Designing a minibinder against a Patescibacteria riboflavin kinase

The site on this riboflavin kinase from a Patescibacteria bacterium is largely exposed strand, rich in alanine and interrupted by prolines. A binder has to satisfy backbone hydrogen bonds along it while covering the hydrophobic residues nearby and accommodating a few charges. All structures and effects here come from comparing computed models, and none has been measured.

The target sequence is MASQRIETKNNIETPPAVAAAAVLNPPFYIAGKVQEGDKRGRELGFPTVNMKIGNLTIPYGVYVVLAKIKERILKGIAHVGIVETFNVKDPRCEVHLLDYNGDLYNERVELNLLKLLRQVKKFHDSQELVLQLKEDEKAARHFLKNL

The starting binder, of 94 residues, is DIIVMKYYAVVLAVRKNDKEYTVFIFYNPSAGSLRIIIISEENGELRAHEGSLEKKLKIKDKDDVADKILKDPEILKIIKKLIEELDEDEDEDE

Predicted complex (target, then binder):
């Protein structure tokens, strides 16, 4: 390694080094056009987009995602499960994108589901739901920052 | 139409100088392709670059995938290139 004798006082860059590695389990990929999510999420301050998933090979749950839309890569939280509204049960993937405030209606989105945070829960009221969504966002930001 | 598929995924922490980059590597074994997303975060804003590589890896199981990726010089070269592209974007913003 001959670079050391030149570097007594200069700006030589070190090569990139892998400091840590982890295998994610289970990663899933979902892609397609999205629609605006249910009105309830927007009213609670967590606007979502949704995709109806006909293939239920993805375990239900709440996932950390990286999303690609409009050539941008964004952090997100995806809820994969059955959305029950007024006795209608509909399997879907609903996504809340972090740090994004644009119109996503009818856009094509690619999702990488990276980490299962928790299973789907029922809530007594909207206040419990909002608190859980804030915890989910904190967990997603922590996961994406710390490895 | 909705596409759903399984991937192998490895996340790396890669260090250069005083900065650390998070690299996601998604390998589709059916297609023999990798997508590589490298991210860094400044002031709460995520910056990202993306690369790809068509290559079939000989993977025995998910526990083997990180080792194969870390030993592949083509994958490491793409990671280096993506880091350089992120660094150049930051220099231009000054």

Binder strand 1 pairs with target Y29 and A31, and strand 2 follows the target from A17 to L24. Binder F24 and F26 cover a leucine-rich patch, while strands 4 and 5 face target K68, I73 and K75. Each variant is compared with the parent sequence, meaning the best design so far.

The predicted binding outcome for R15M with L70F, against the starting parent, is a loss. In the parent, R15 in strand 2 makes a backbone hydrogen bond to target A17, and L70 in helix 1 rests against target V18. The variant cannot be placed reliably, so neither mutation can be singled out.

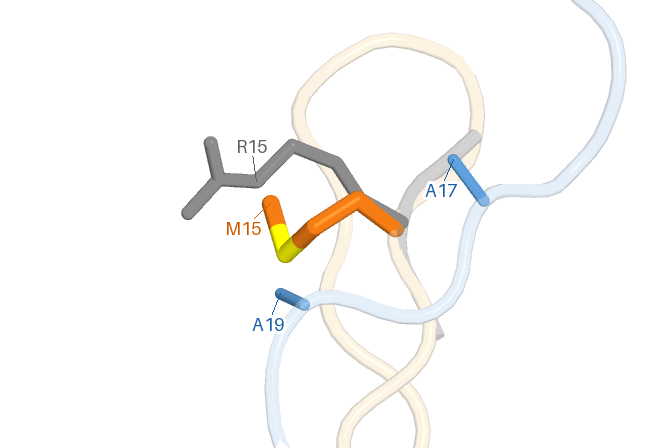
R15M near target A17 and A19, with the old side chain in gray, the new one in orange and target residues in blue. These views use one predicted model apiece and draw its polar contacts as dashes; only those that persist from model to model count as bonds in the text.

Next come V11L and R35F, and predicted affinity worsens sharply. V11 in strand 2 pairs with target A22 and touches target L24 and L147, while R35 in strand 4 forms a salt bridge with target E110. The variant has no dependable pose. Leucine may crowd the strand pairing, and phenylalanine cannot make the salt bridge.

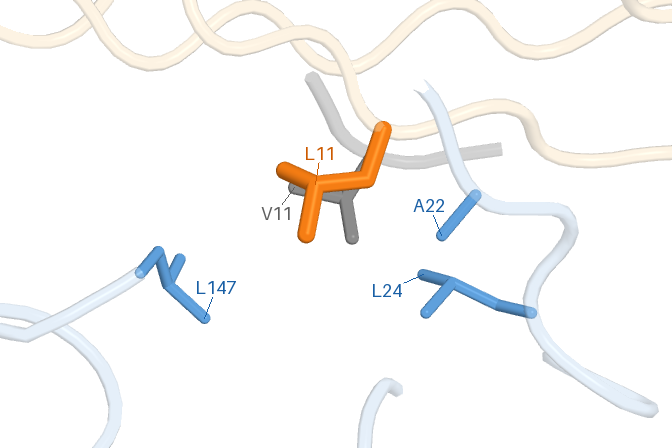
V11L with target A22, L24 and L147.

With E50D alone, modelled affinity rises. This strand 5 residue keeps its salt bridge to target K68 and now also lies against that lysine and target I73. The shorter acid probably allows a closer fit, although binder R35 loses its bridge to target E110 and binder F24 loses touch with target L144. E50D enters the parent sequence.

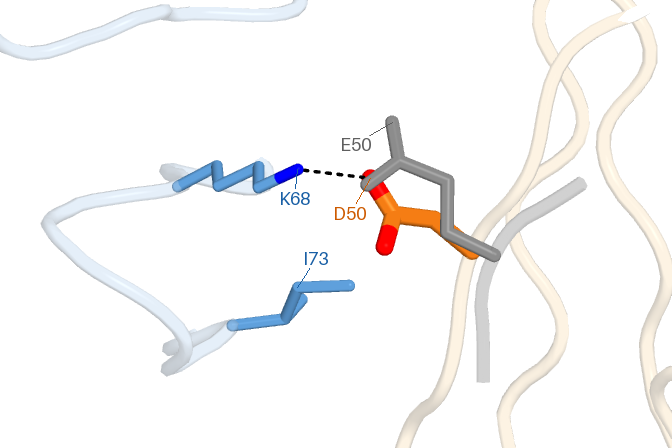
E50D with target K68 and I73.

Predicted affinity following N17H, L46Y and A48V turns out much lower. Loop residue 17, without a steady contact in the parent, only grazes target E13 as histidine. In strand 5, Y46 and V48 meet target K75 and I73 just as their predecessors did. Binder D50 no longer nestles against target K68, so the added bulk may hold the strand away.

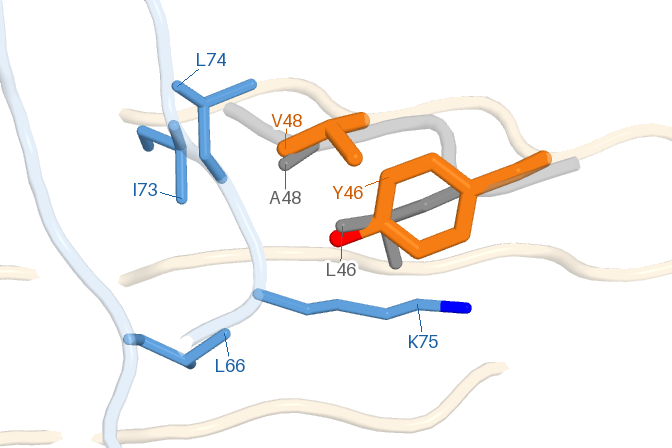
L46Y and A48V with target L66, I73, L74 and K75.

For Y7I with V11A, the computed outcome is a gain. In the loop after strand 1, tyrosine touched only target Y29, whereas isoleucine also reaches target P27 and F28. A11 keeps the backbone bond to target A22 and the contacts with target L24 and L147, and binder F24 regains target L144. Smaller side chains may let the surfaces settle together, though the credit cannot be divided. Both mutations are kept.

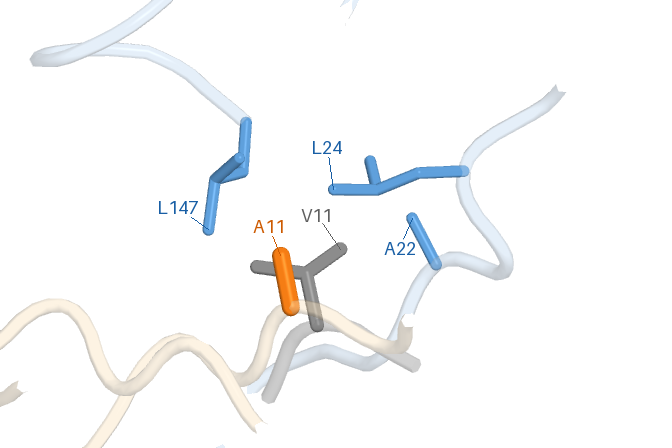
V11A with target A22, L24 and L147.

The next variant carries R35Q and K80H, and expected affinity worsens greatly. R35 now lies against target Y29 and hydrogen-bonds to target N112, and glutamine keeps only the hydrogen bond. In helix 2, H80 stays on target P16 and adds a bond to its backbone. Binder K6 leaves target F28. The lost aromatic contacts may matter, but they hardly explain so large a drop.

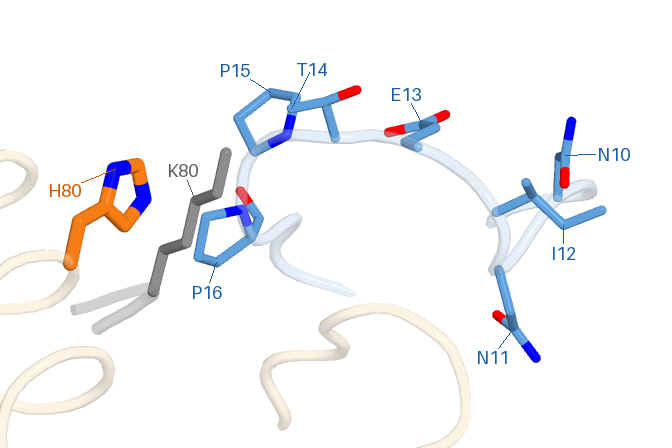
K80H beside the target stretch from N10 to P16.

When E84K modifies helix 2, predicted affinity falls. Neither side chain contacts the target steadily, although binder D50 again loosens against target K68. The charge reversal may act indirectly, and the contacts offer no clear explanation.

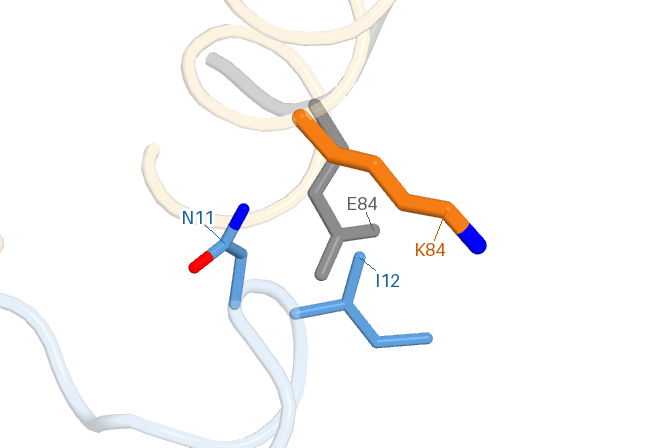
E84K near target N11 and I12.

Modelled affinity after A9E and E84Q is far lower. In strand 2, E9 keeps alanine's contacts with target L24 and P27 and adds a hydrogen bond to the backbone of target F28, while Q84 stays off the interface. Binder K6 and I7 both lose target F28, and binder R35 shifts from target Y29 toward K68 and E110. An acid may sit poorly among the backbone carbonyls here, despite the extra bond.

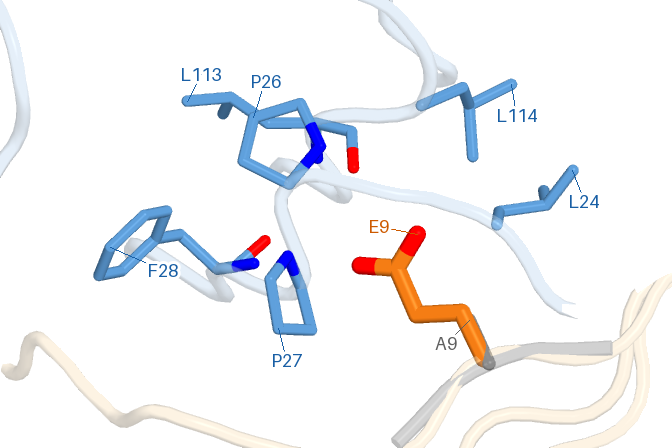
A9E with target L24, P26, P27, F28, L113 and L114.

The predicted result of I2V with D50E, relative to the parent, is a loss. Near the binder's N-terminus, valine keeps target M51 but no longer reaches target G32. E50 retains the salt bridge to target K68 without aspartate's close packing, and binder R35 loses target Y29 and N112. This agrees with the earlier preference for aspartate, though I2V may contribute.

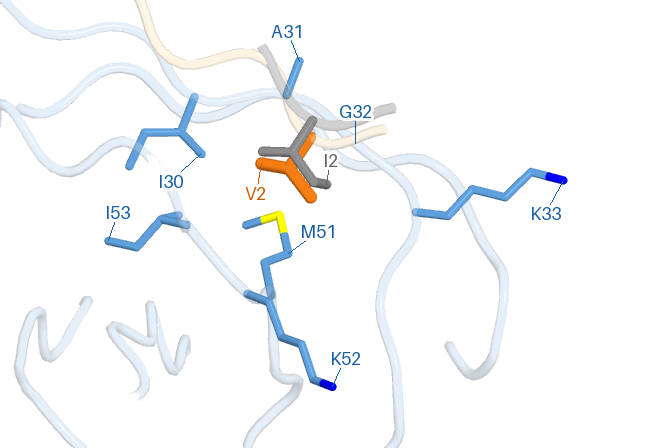
I2V with target I30 to K33 and M51 to I53.

K62P follows, and computed affinity worsens severely. K62 in helix 1 leans against target N25 and hydrogen-bonds to it, whereas the proline variant finds no convincing placement. Proline cannot donate that bond and may also distort the helix.

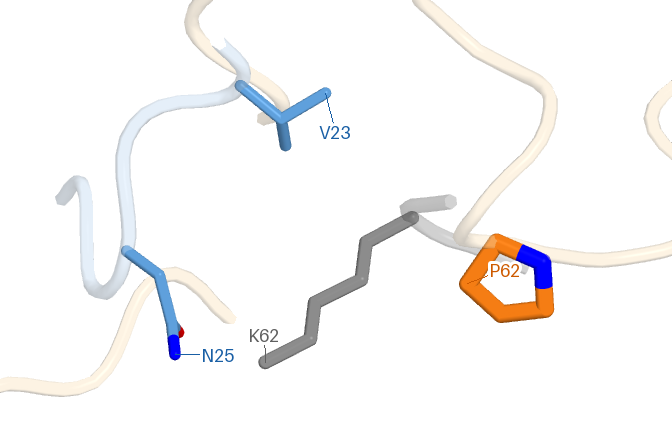
K62P laid onto the earlier design's pose, with target V23 and N25.

A9K, R35E and K80R go in together, and predicted affinity rises. K9 keeps alanine's contacts, reaches target N112, and hydrogen-bonds to the backbone of target P26, F28 and L113. An ammonium group on a long arm is well suited to gathering carbonyl oxygens. E35 gives up target Y29 and N112 for a salt bridge to target K68, at the price of sitting near target E110, and R80 stays on target P16. Binder I7 trades side-chain contact with target P27 and F28 for a backbone bond to P27. K9 looks the likeliest contributor, but it is not isolated. All three join the parent sequence.

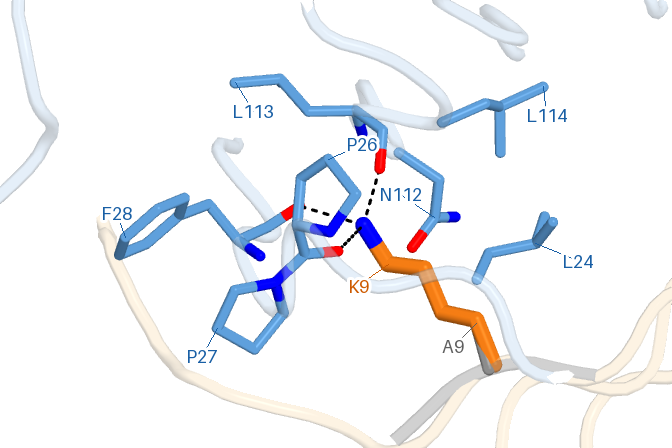
A9K with target L24, P26, P27, F28, N112, L113 and L114.

Expected affinity following K9G, K16Y and R80Q turns out much lower. Glycine retains only the backbone bond to target L24, and binder I7 loses its bond to target P27. At the end of strand 2, Y16 exchanges a salt bridge to target E13 for contact with target P15. Both it and Q80 remain on target P16. Losing the lysine's hydrogen bonds at position 9 is a plausible main cause.

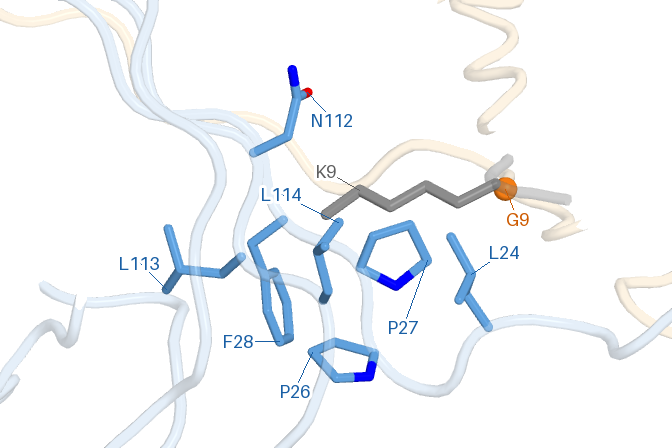
K9G with target L24, P26, P27, F28, N112, L113 and L114.

For K6I alone, the predicted outcome is a large loss. K6 in strand 1 lies along target P27 and F28, and with isoleucine the complex is no longer modelled with confidence. A shorter, branched side chain may be unable to follow that surface.

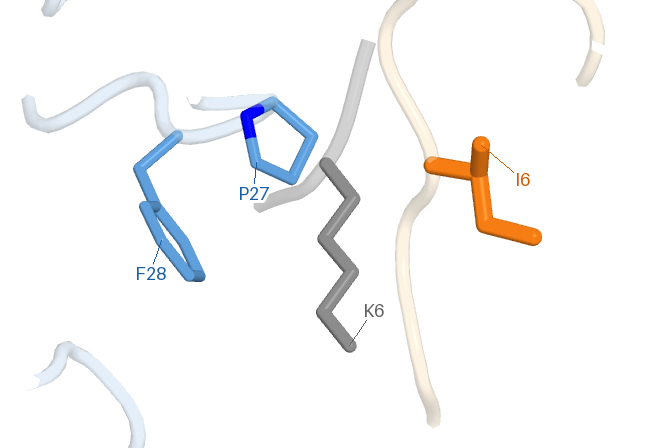
K6I laid onto the earlier design's pose, with target P27 and F28.

The next variant combines M5A, K6I and K16Y, and modelled affinity worsens. In strand 1, A5 still touches target Y29 but loses methionine's backbone bond to it, while I6 leaves target F28 and only brushes P27. Y16 again swaps the bridge to target E13 for contact with P15. Isoleucine at position 6 therefore does not always prevent docking, though the contacts do not explain why this variant suffers less than K6I alone.

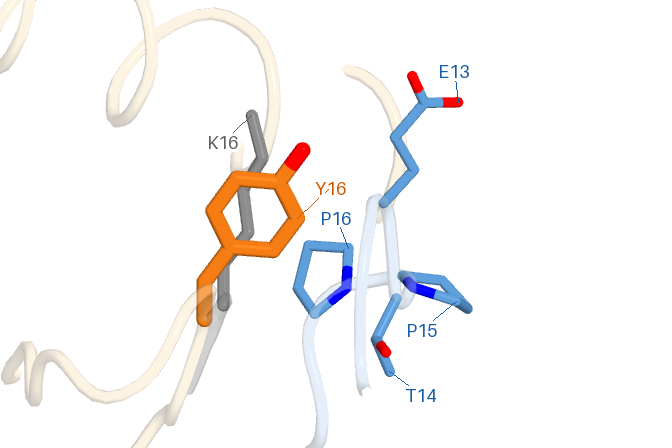
K16Y with target E13, T14, P15 and P16.

When strand 2 takes A11Y, V14R and R15M, predicted affinity falls steeply. In the parent, A11 fits against target L24 and L147, V14 against target P16 and V18, and R15 against target A19. No trustworthy pose emerges. Crowding at position 11 would fit the leucine and alanine results, but R15M has also appeared in an earlier losing variant.

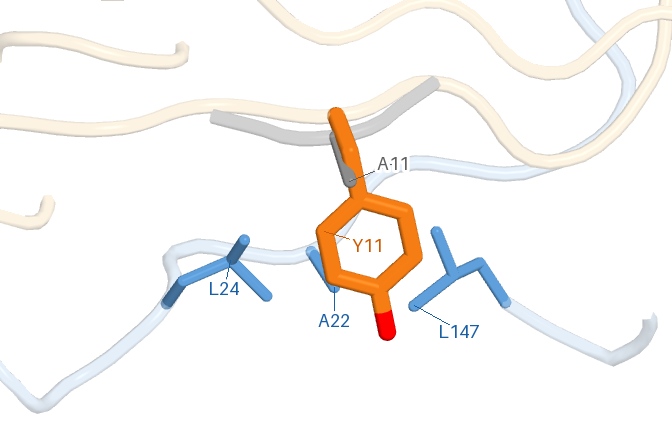
A11Y laid onto the earlier design's pose, with target A22, L24 and L147.

Computed affinity after I7Q is far lower. I7 makes a backbone bond to target P27 and rests on target Y29, and the glutamine variant has no reliable placement. Tyrosine and isoleucine both cover that ring, which suggests that a nonpolar surface is needed here.

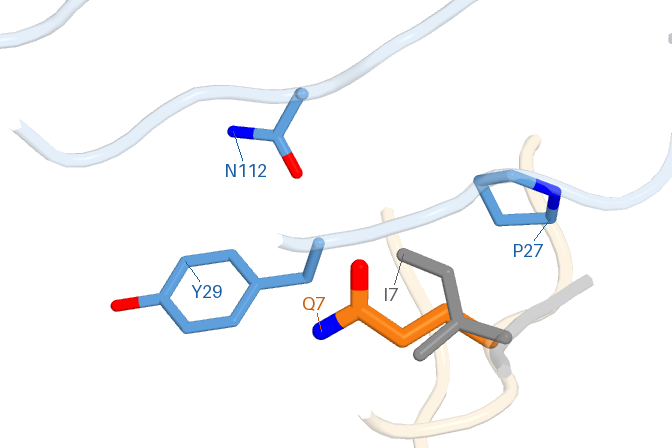
I7Q with target P27, Y29 and N112.

The best design overall carries Y7I, A9K, V11A, R35E, E50D and K80R. It is predicted to bind far better than the start, with a confidently modelled interface.

Its sequence is DIIVMKIYKVALAVRKNDKEYTVFIFYNPSAGSLEIIIISEENGELRAHDGSLEKKLKIKDKDDVADKILKDPEILKIIRKLIEELDEDEDEDE

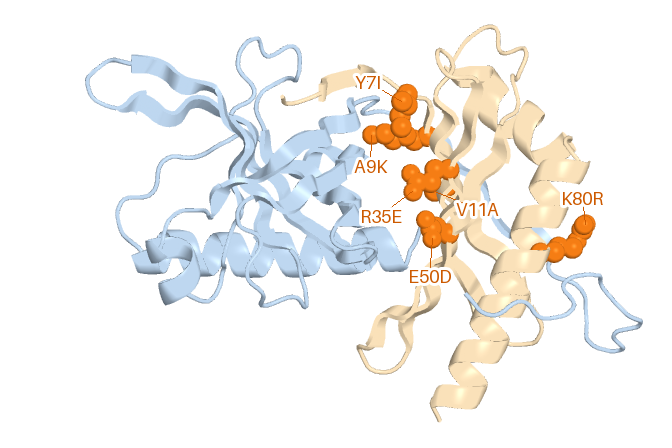
The final complex, with the target in pale blue, the binder in pale orange and side chains that differ from the start as orange spheres.

The predictions favor a binder whose first two strands pair with the target backbone from A17 to A31, with F24 and F26 covering the patch around target L66 and L114. Single mutations support lysine at binder position 6 against target P27 and F28, a nonpolar residue at 7 against target Y29, and lysine over proline at 62 beside target N25. They also support aspartate at 50 for target K68, and glutamate over lysine at 84. Combined mutations suggest, less firmly, lysine at 9 for the target's backbone carbonyls, a small residue at 11, an acid at 35, and keeping K16 opposite target E13. The models discourage added bulk along strands 2 and 5, an acid or glycine at 9, branching at 6, a polar amide at 7, and proline at 62 in helix 1.